The target is a Bacteroidota protein containing a group II intron maturase-specific domain, and the sequence used may be just one domain of it.

Target sequence: MTFKSVVGIAQKLNPRIRGWINYYGKYRISNLHSVFKLVNLRLVRWARIRYKRYKTSIKRAYKWLTRVQQQYPYLFYHWQLGFLS

Starting nanobody (VHH): QVQLVESGGGLVQAGGSLRLSCAASGRLSSDAIVGWFRQAPGKEREIVGAIFWGDGDTYYADSVRGRVTISRDYAQNTVYLQMNSLKPEDTAVYYCAALDNDPDFPDSIDGLRVYWGQGTQVTVSS

Predicted structure:
Amino acid sequence: MTFKSVVGIAQKLNPRIRGWINYYGKYRISNLHSVFKLVNLRLVRWARIRYKRYKTSIKRAYKWLTRVQQQYPYLFYHWQLGFLS
Amino acid sequence: QVQLVESGGGLVQAGGSLRLSCAASGRLSSDAIVGWFRQAPGKEREIVGAIFWGDGDTYYADSVRGRVTISRDYAQNTVYLQMNSLKPEDTAVYYCAALDNDPDFPDSIDGLRVYWGQGTQVTVSS
Repeated sequence: MTFKSVVGIAQKLNPRIRGWINYYGKYRISNLHSVFKLVNLRLVRWARIRYKRYKTSIKRAYKWLTRVQQQYPYLFYHWQLGFLS
Repeated sequence: QVQLVESGGGLVQAGGSLRLSCAASGRLSSDAIVGWFRQAPGKEREIVGAIFWGDGDTYYADSVRGRVTISRDYAQNTVYLQMNSLKPEDTAVYYCAALDNDPDFPDSIDGLRVYWGQGTQVTVSS
């Protein structure tokens, strides 16, 4: 299931996300923005691999990510901090 | 470890074109994502676009759609940003960044690594 699988990803990725925030902190905030944009695009790639309806369209997979974010804005730690898609 | 080096920045007149390069010192995996970002003075850094290293599919921000093309040269381990119809508001430092798995941990989230470029200045005069 899409949300069940993405919840599992969030569980494993959120500790890594907290680590990147600690490492890049106040001195490298622009690098945090870059990292989290790439993380969101990695989730888009996961959706393209996981679901046939997105396989040929990054644009449709990106819209999927936006919907997940709107429905579950606290799922990933960086979304809670405002690092959106 | 991978290092990224941007090049190709400079001064260009409005309406002109530039091609930026992001050369990687180490091999990128098929799961790597390379992004282009820019930061104008006094503004937040923003994504310009990205390329998925393995299949070459691309993403472009709405602000630059239709004016930029991101491509890769697999053999040279390099990603390009072609910018056309340049405007003064495109003036910024342009950065590349990559998100890739450690080759020793290719499928593990714990193996995810981020790599940074130092940036290259693009100045568009009117």

The site is helical and mixes hydrophobic target residues (Ile9, Leu13, Trp20, Leu38, Leu41, Ile58) with basic ones (Lys12, Arg16, Arg42, Arg45, Arg48). Residues are numbered sequentially along each chain, not by an antibody scheme. All structures and binding changes are computed predictions, with nothing measured in the laboratory. Each design is built on and compared with the reference, the best design up to that point. Substitutions are always in the binder.

Phe52Leu with Asp110Thr is predicted to be neutral, so the starting nanobody remains the reference. In CDR2, Leu52 still rests against target Arg45 and Ile58 but no longer reaches Leu41. In CDR3, Thr110 trades a backbone hydrogen bond with target Arg16 for contact with Lys12.

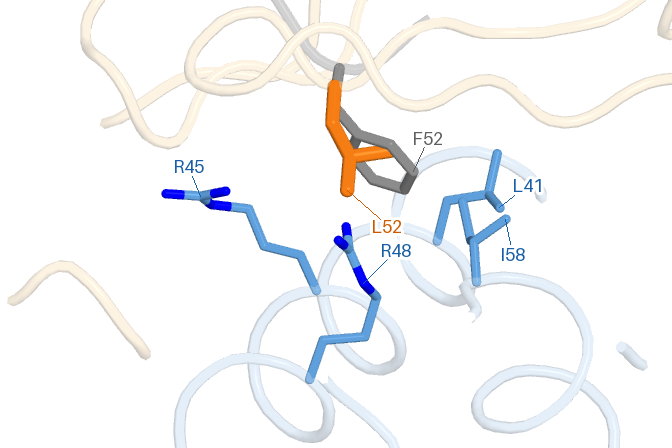
Phe52Leu beside target Leu41, Arg45, Arg48 and Ile58, with the old side chain gray, the new one orange and target residues blue. These views use one predicted model apiece and draw its polar contacts as dashes; the text follows the consensus of the predictions, so the two can differ.

With Asp31Glu and Leu99Ile, predicted affinity rises, and this design becomes the reference. In CDR1, Asp31 forms a salt bridge with target Arg45, whereas the longer Glu31 also pairs with Arg42 and adds a backbone hydrogen bond to it. Ile99 in CDR3 keeps target Leu38 and Val39 but loses Trp20. The added charge pairing is a plausible cause, although neither substitution is tested alone.

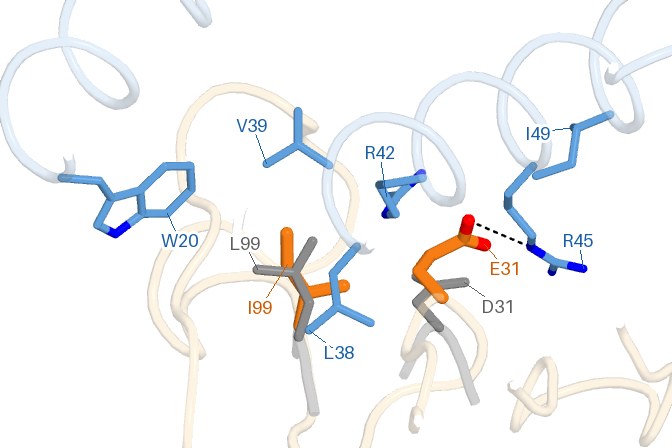
Leu99Ile and Asp31Glu with target Trp20, Leu38, Val39, Arg42 and Arg45.

Phe52Gln with Tyr59Met ranks worse. Gln52 keeps target Arg45 but loses Ile58, while Met59, also in CDR2, holds Leu41 and exchanges Tyr62 for Ile58. Removing both aromatic rings probably weakens packing on this partly hydrophobic patch. The salt bridge from binder Glu31 to target Arg42 also disappears.

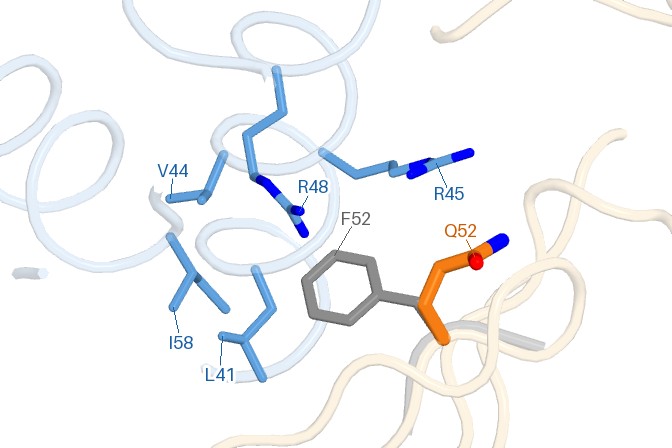
Phe52Gln near target Leu41, Arg45 and Ile58.

Gly35Ala with Ala98Asp is predicted to be strongly deleterious, and no reliable pose emerges. The original residues, in CDR1 and CDR3, only graze target Leu38, so lost contacts explain little. Added bulk in a tight space, or a charge beside a hydrophobic side chain, could be responsible.

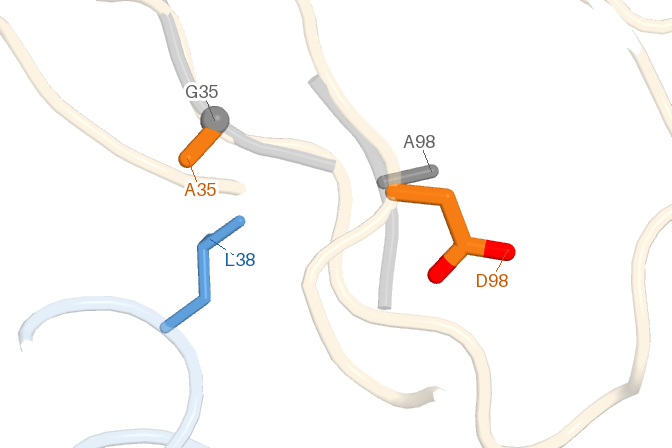
Gly35Ala and Ala98Asp laid onto the reference pose beside target Leu38.

Tyr59Glu with Asp110Tyr is expected to hurt. Tyr59 lies against target Leu41 and Tyr62, whereas Glu59 only brushes Ile58 and Tyr62. Tyr110 adds target Ile9 to the existing contact with Lys12. A carboxylate may be a poor replacement for the ring at position 59, even on a target this basic.

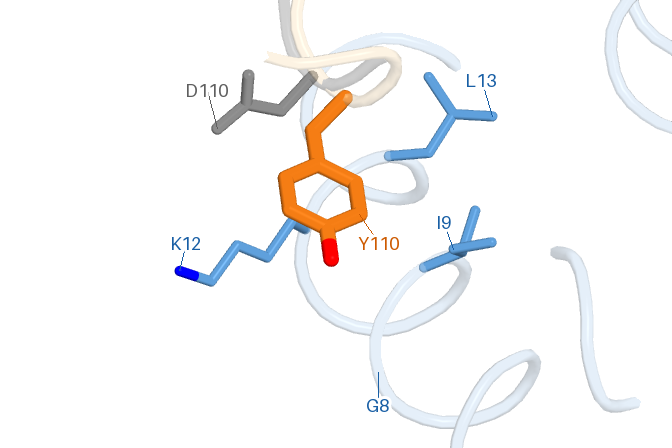
Asp110Tyr near target Ile9, Lys12 and Leu13.

Asp57Leu with Asn101Gln leaves predicted affinity about the same, and the reference stands. Leu57 in CDR2 replaces a salt bridge to target Arg48 with packing against that residue, and it still touches Ile58. Gln101 in CDR3 preserves the hydrogen bond to target Arg42. The charge at position 57 therefore appears dispensable.

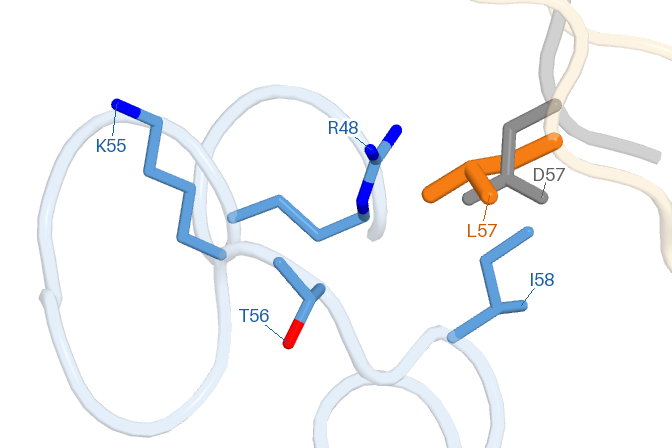
Asp57Leu beside target Arg48 and Ile58.

Ile99Leu with Ile109Phe ranks better and becomes the reference, retaining Glu31. The restored Leu99 adds target Trp20 and Arg42 to its contacts with Leu38 and Val39. In CDR3, Ile109 touches only target Ile9, but Phe109 extends across Ile9, Leu13, Arg42, Leu43 and Trp46. Broader hydrophobic packing from the pair probably outweighs the hydrogen bonds to target Arg42 that binder Glu31 and Asn101 lose.

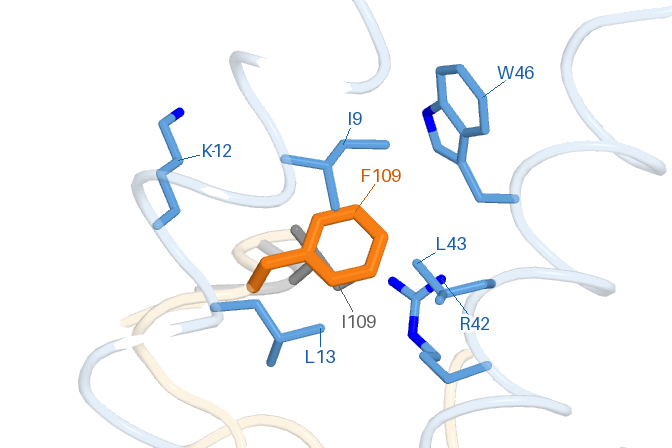
Ile109Phe among target Ile9, Leu13, Arg42, Leu43 and Trp46.

Ala50Pro with Phe52Tyr is predicted to be harmless but is not carried forward. Pro50 in CDR2 settles against target Leu41, which alanine hardly touches. Tyr52 forms a hydrogen bond to the backbone of Leu41 and leans on target Arg45, giving up the packing of Phe52 on Leu41 and Ile58. These gains and losses may cancel.

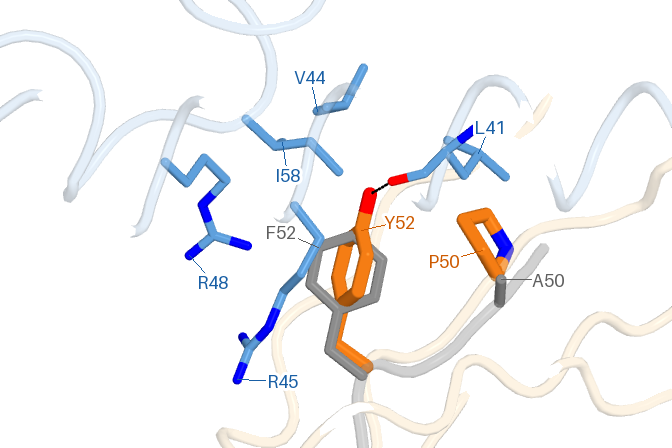
Phe52Tyr and Ala50Pro near target Leu41, Arg45 and Ile58.

Predicted affinity falls with Glu31Trp and Phe109Val. Trp31 touches target Ile49 but cannot form the salt bridges to Arg42 and Arg45. The smaller Val109 reaches only target Lys12 and Leu13, leaving Ile9, Arg42, Leu43 and Trp46. Either the lost charge pairing or the reduced packing could account for the decline.

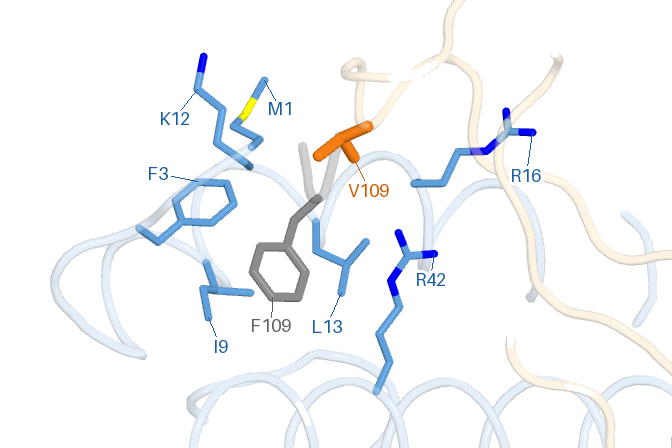
Phe109Val with target Ile9, Lys12, Leu13 and Arg42.

Ile33Val with Arg113Gly ranks about level with the reference, which is retained. Val33 in CDR1 keeps target Arg42 and shifts from Leu41 to Leu38. Gly113 in CDR3 removes a positive charge near target Arg16 and makes no stable contact itself. Any relief of repulsion may be small or offset, since binder Glu31 loses its salt bridge to target Arg42.

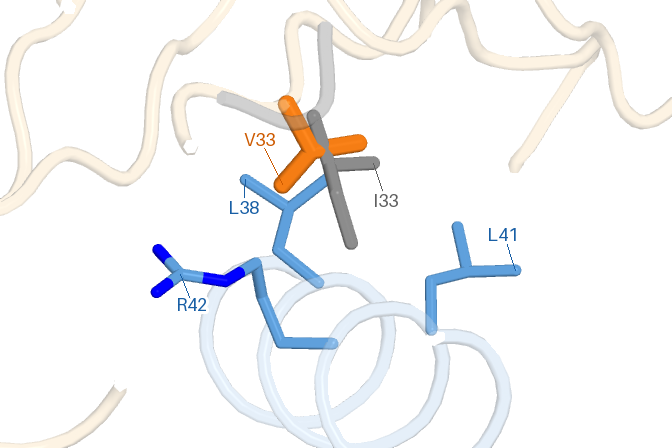
Ile33Val beside target Leu38, Leu41 and Arg42.

Glu31Asp with Asp110Tyr is predicted to be neutral and is not kept. Asp31 here pairs with both target Arg42 and Arg45, suggesting that charge matters more than length in this context. Tyr110 gives up packing on target Lys12 and only skims it and Arg16. Its tolerance here points to Tyr59Glu as the likelier cost in the earlier pairing, although the reference has since changed.

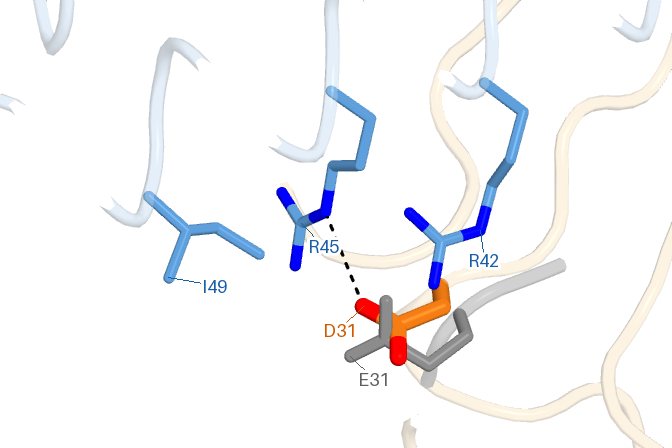
Glu31Asp near target Arg42, Arg45 and Ile49.

Asp57Trp with Leu99Ser ranks far worse, and the pose shifts. Trp57 still contacts target Arg48 and Ile58, without the salt bridge. Ser99 keeps Leu38 and forms hydrogen bonds with Arg42 but loses target Trp20 and Val39. Because leucine is tolerated at position 57, lost hydrophobic packing at 99 is a likelier cause than the lost charge, though the bulk of tryptophan may contribute.

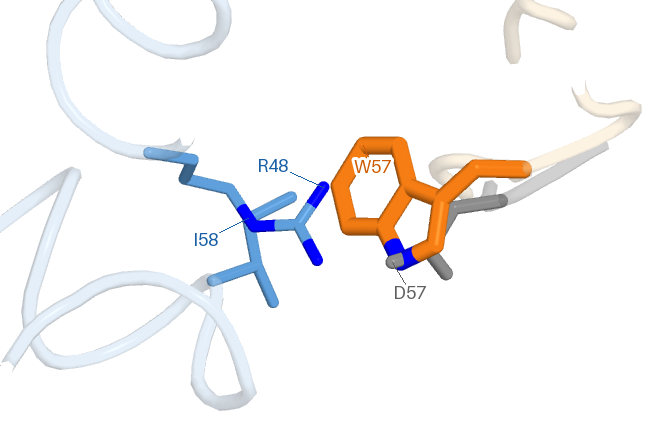
Asp57Trp beside target Arg48 and Ile58.

Tyr59Leu with Asn101Thr is expected neither to help nor to hurt, leaving the reference in place. Leu59 moves from target Leu41 and Tyr62 to Ile58, so a ring seems not to be essential here. Asn101 has only a marginal contact with target Arg42 in this reference, and Thr101 has no steady contact.

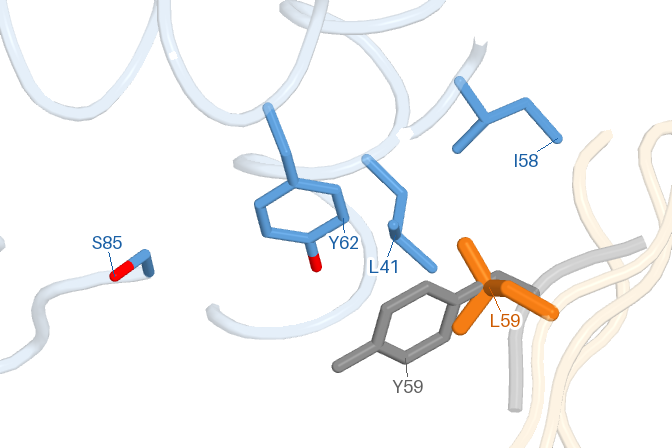
Tyr59Leu near target Leu41, Ile58 and Tyr62.

Phe52Tyr with Asp57Asn is predicted to be beneficial and becomes the reference. Tyr52 again forms a hydrogen bond to the backbone of target Leu41, but this time it keeps the packing on Leu41 and Ile58 while adding Arg45. Asn57 retains target Ile58 and releases Arg48. Since Phe52Tyr gives no gain alongside Ala50Pro, the benefit may depend on its neighbors or come from Asn57.

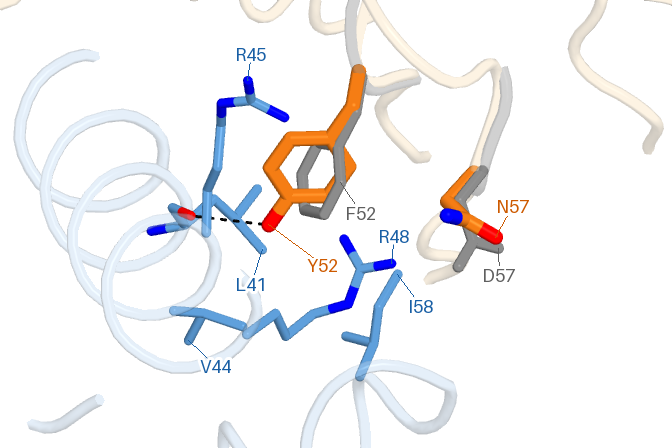
Phe52Tyr and Asp57Asn with target Leu41, Arg45, Arg48 and Ile58.

Asp55Gly with Phe109Pro is predicted to be very harmful, and the binder cannot be placed with confidence. Glycine removes the CDR2 carboxylate that pairs with target Arg45 and Arg48. Proline removes the ring that covers target Ile9, Leu13, Arg42 and Trp46, and it may distort CDR3. The two effects cannot be separated.

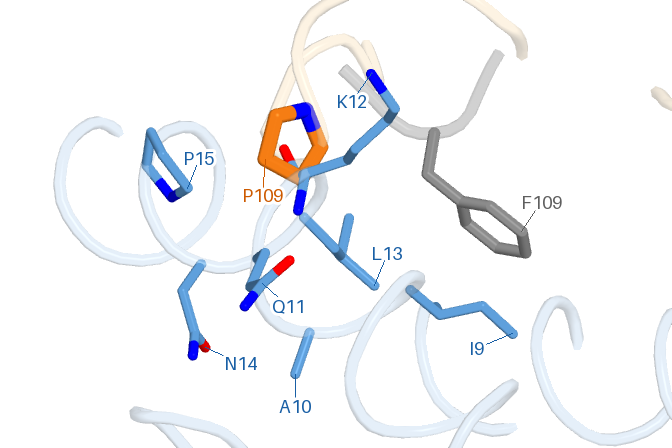
Phe109Pro laid onto the reference pose near target Ile9, Lys12 and Leu13.

Tyr52His with Ala98Lys lowers predicted affinity. His52 keeps only target Arg45, losing the backbone hydrogen bond and the packing on Leu41 and Ile58. Lys98, like alanine, scarcely contacts target Leu38. The losses at position 52 offer the more direct explanation, although an extra positive charge may also be unfavorable near this basic surface.

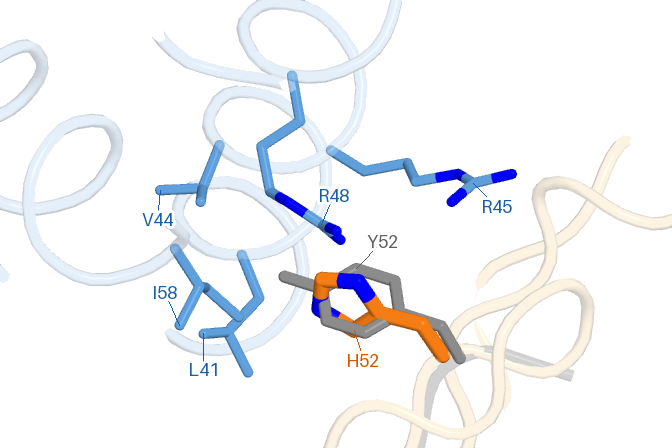
Tyr52His near target Leu41, Arg45 and Ile58.

The best design overall is thus the reference established by Phe52Tyr and Asp57Asn. It also carries Asp31Glu and Ile109Phe, with position 99 back to leucine. It ranks far better than the starting nanobody, and its interface is predicted with confidence.

Final sequence: QVQLVESGGGLVQAGGSLRLSCAASGRLSSEAIVGWFRQAPGKEREIVGAIYWGDGNTYYADSVRGRVTISRDYAQNTVYLQMNSLKPEDTAVYYCAALDNDPDFPDSFDGLRVYWGQGTQVTVSS

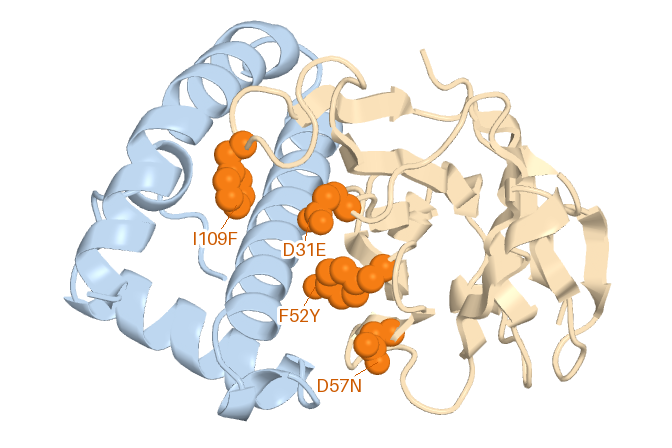
The final complex, with the target pale blue, the binder pale orange and side chains that differ from the start shown as orange spheres.

Because every design pairs two substitutions, preferences at single positions are inferences. The predictions favor acidic side chains at binder position 31, facing target Arg42 and Arg45, and at 55, facing Arg45 and Arg48. They also favor hydrophobic packing from leucine at 99, against target Trp20, Leu38 and Val39, and from phenylalanine at 109, against Ile9, Leu13 and Trp46. At 52, the best design uses tyrosine to cover target Leu41 and Ile58 and bond to the backbone, with an uncharged asparagine nearby at 57. Binder Phe37, Val114 and Trp116 also line the interface but are untested.

Binder positions 33, 101, 110 and 113 tolerate the changes tried, and 59 accepts leucine as well as tyrosine. The predictions argue against losing the acids at 31 or 55, against glutamine or histidine at 52, glutamate or methionine at 59, serine at 99 and valine or proline at 109, and against added bulk or charge at 35 and 98 beside target Leu38.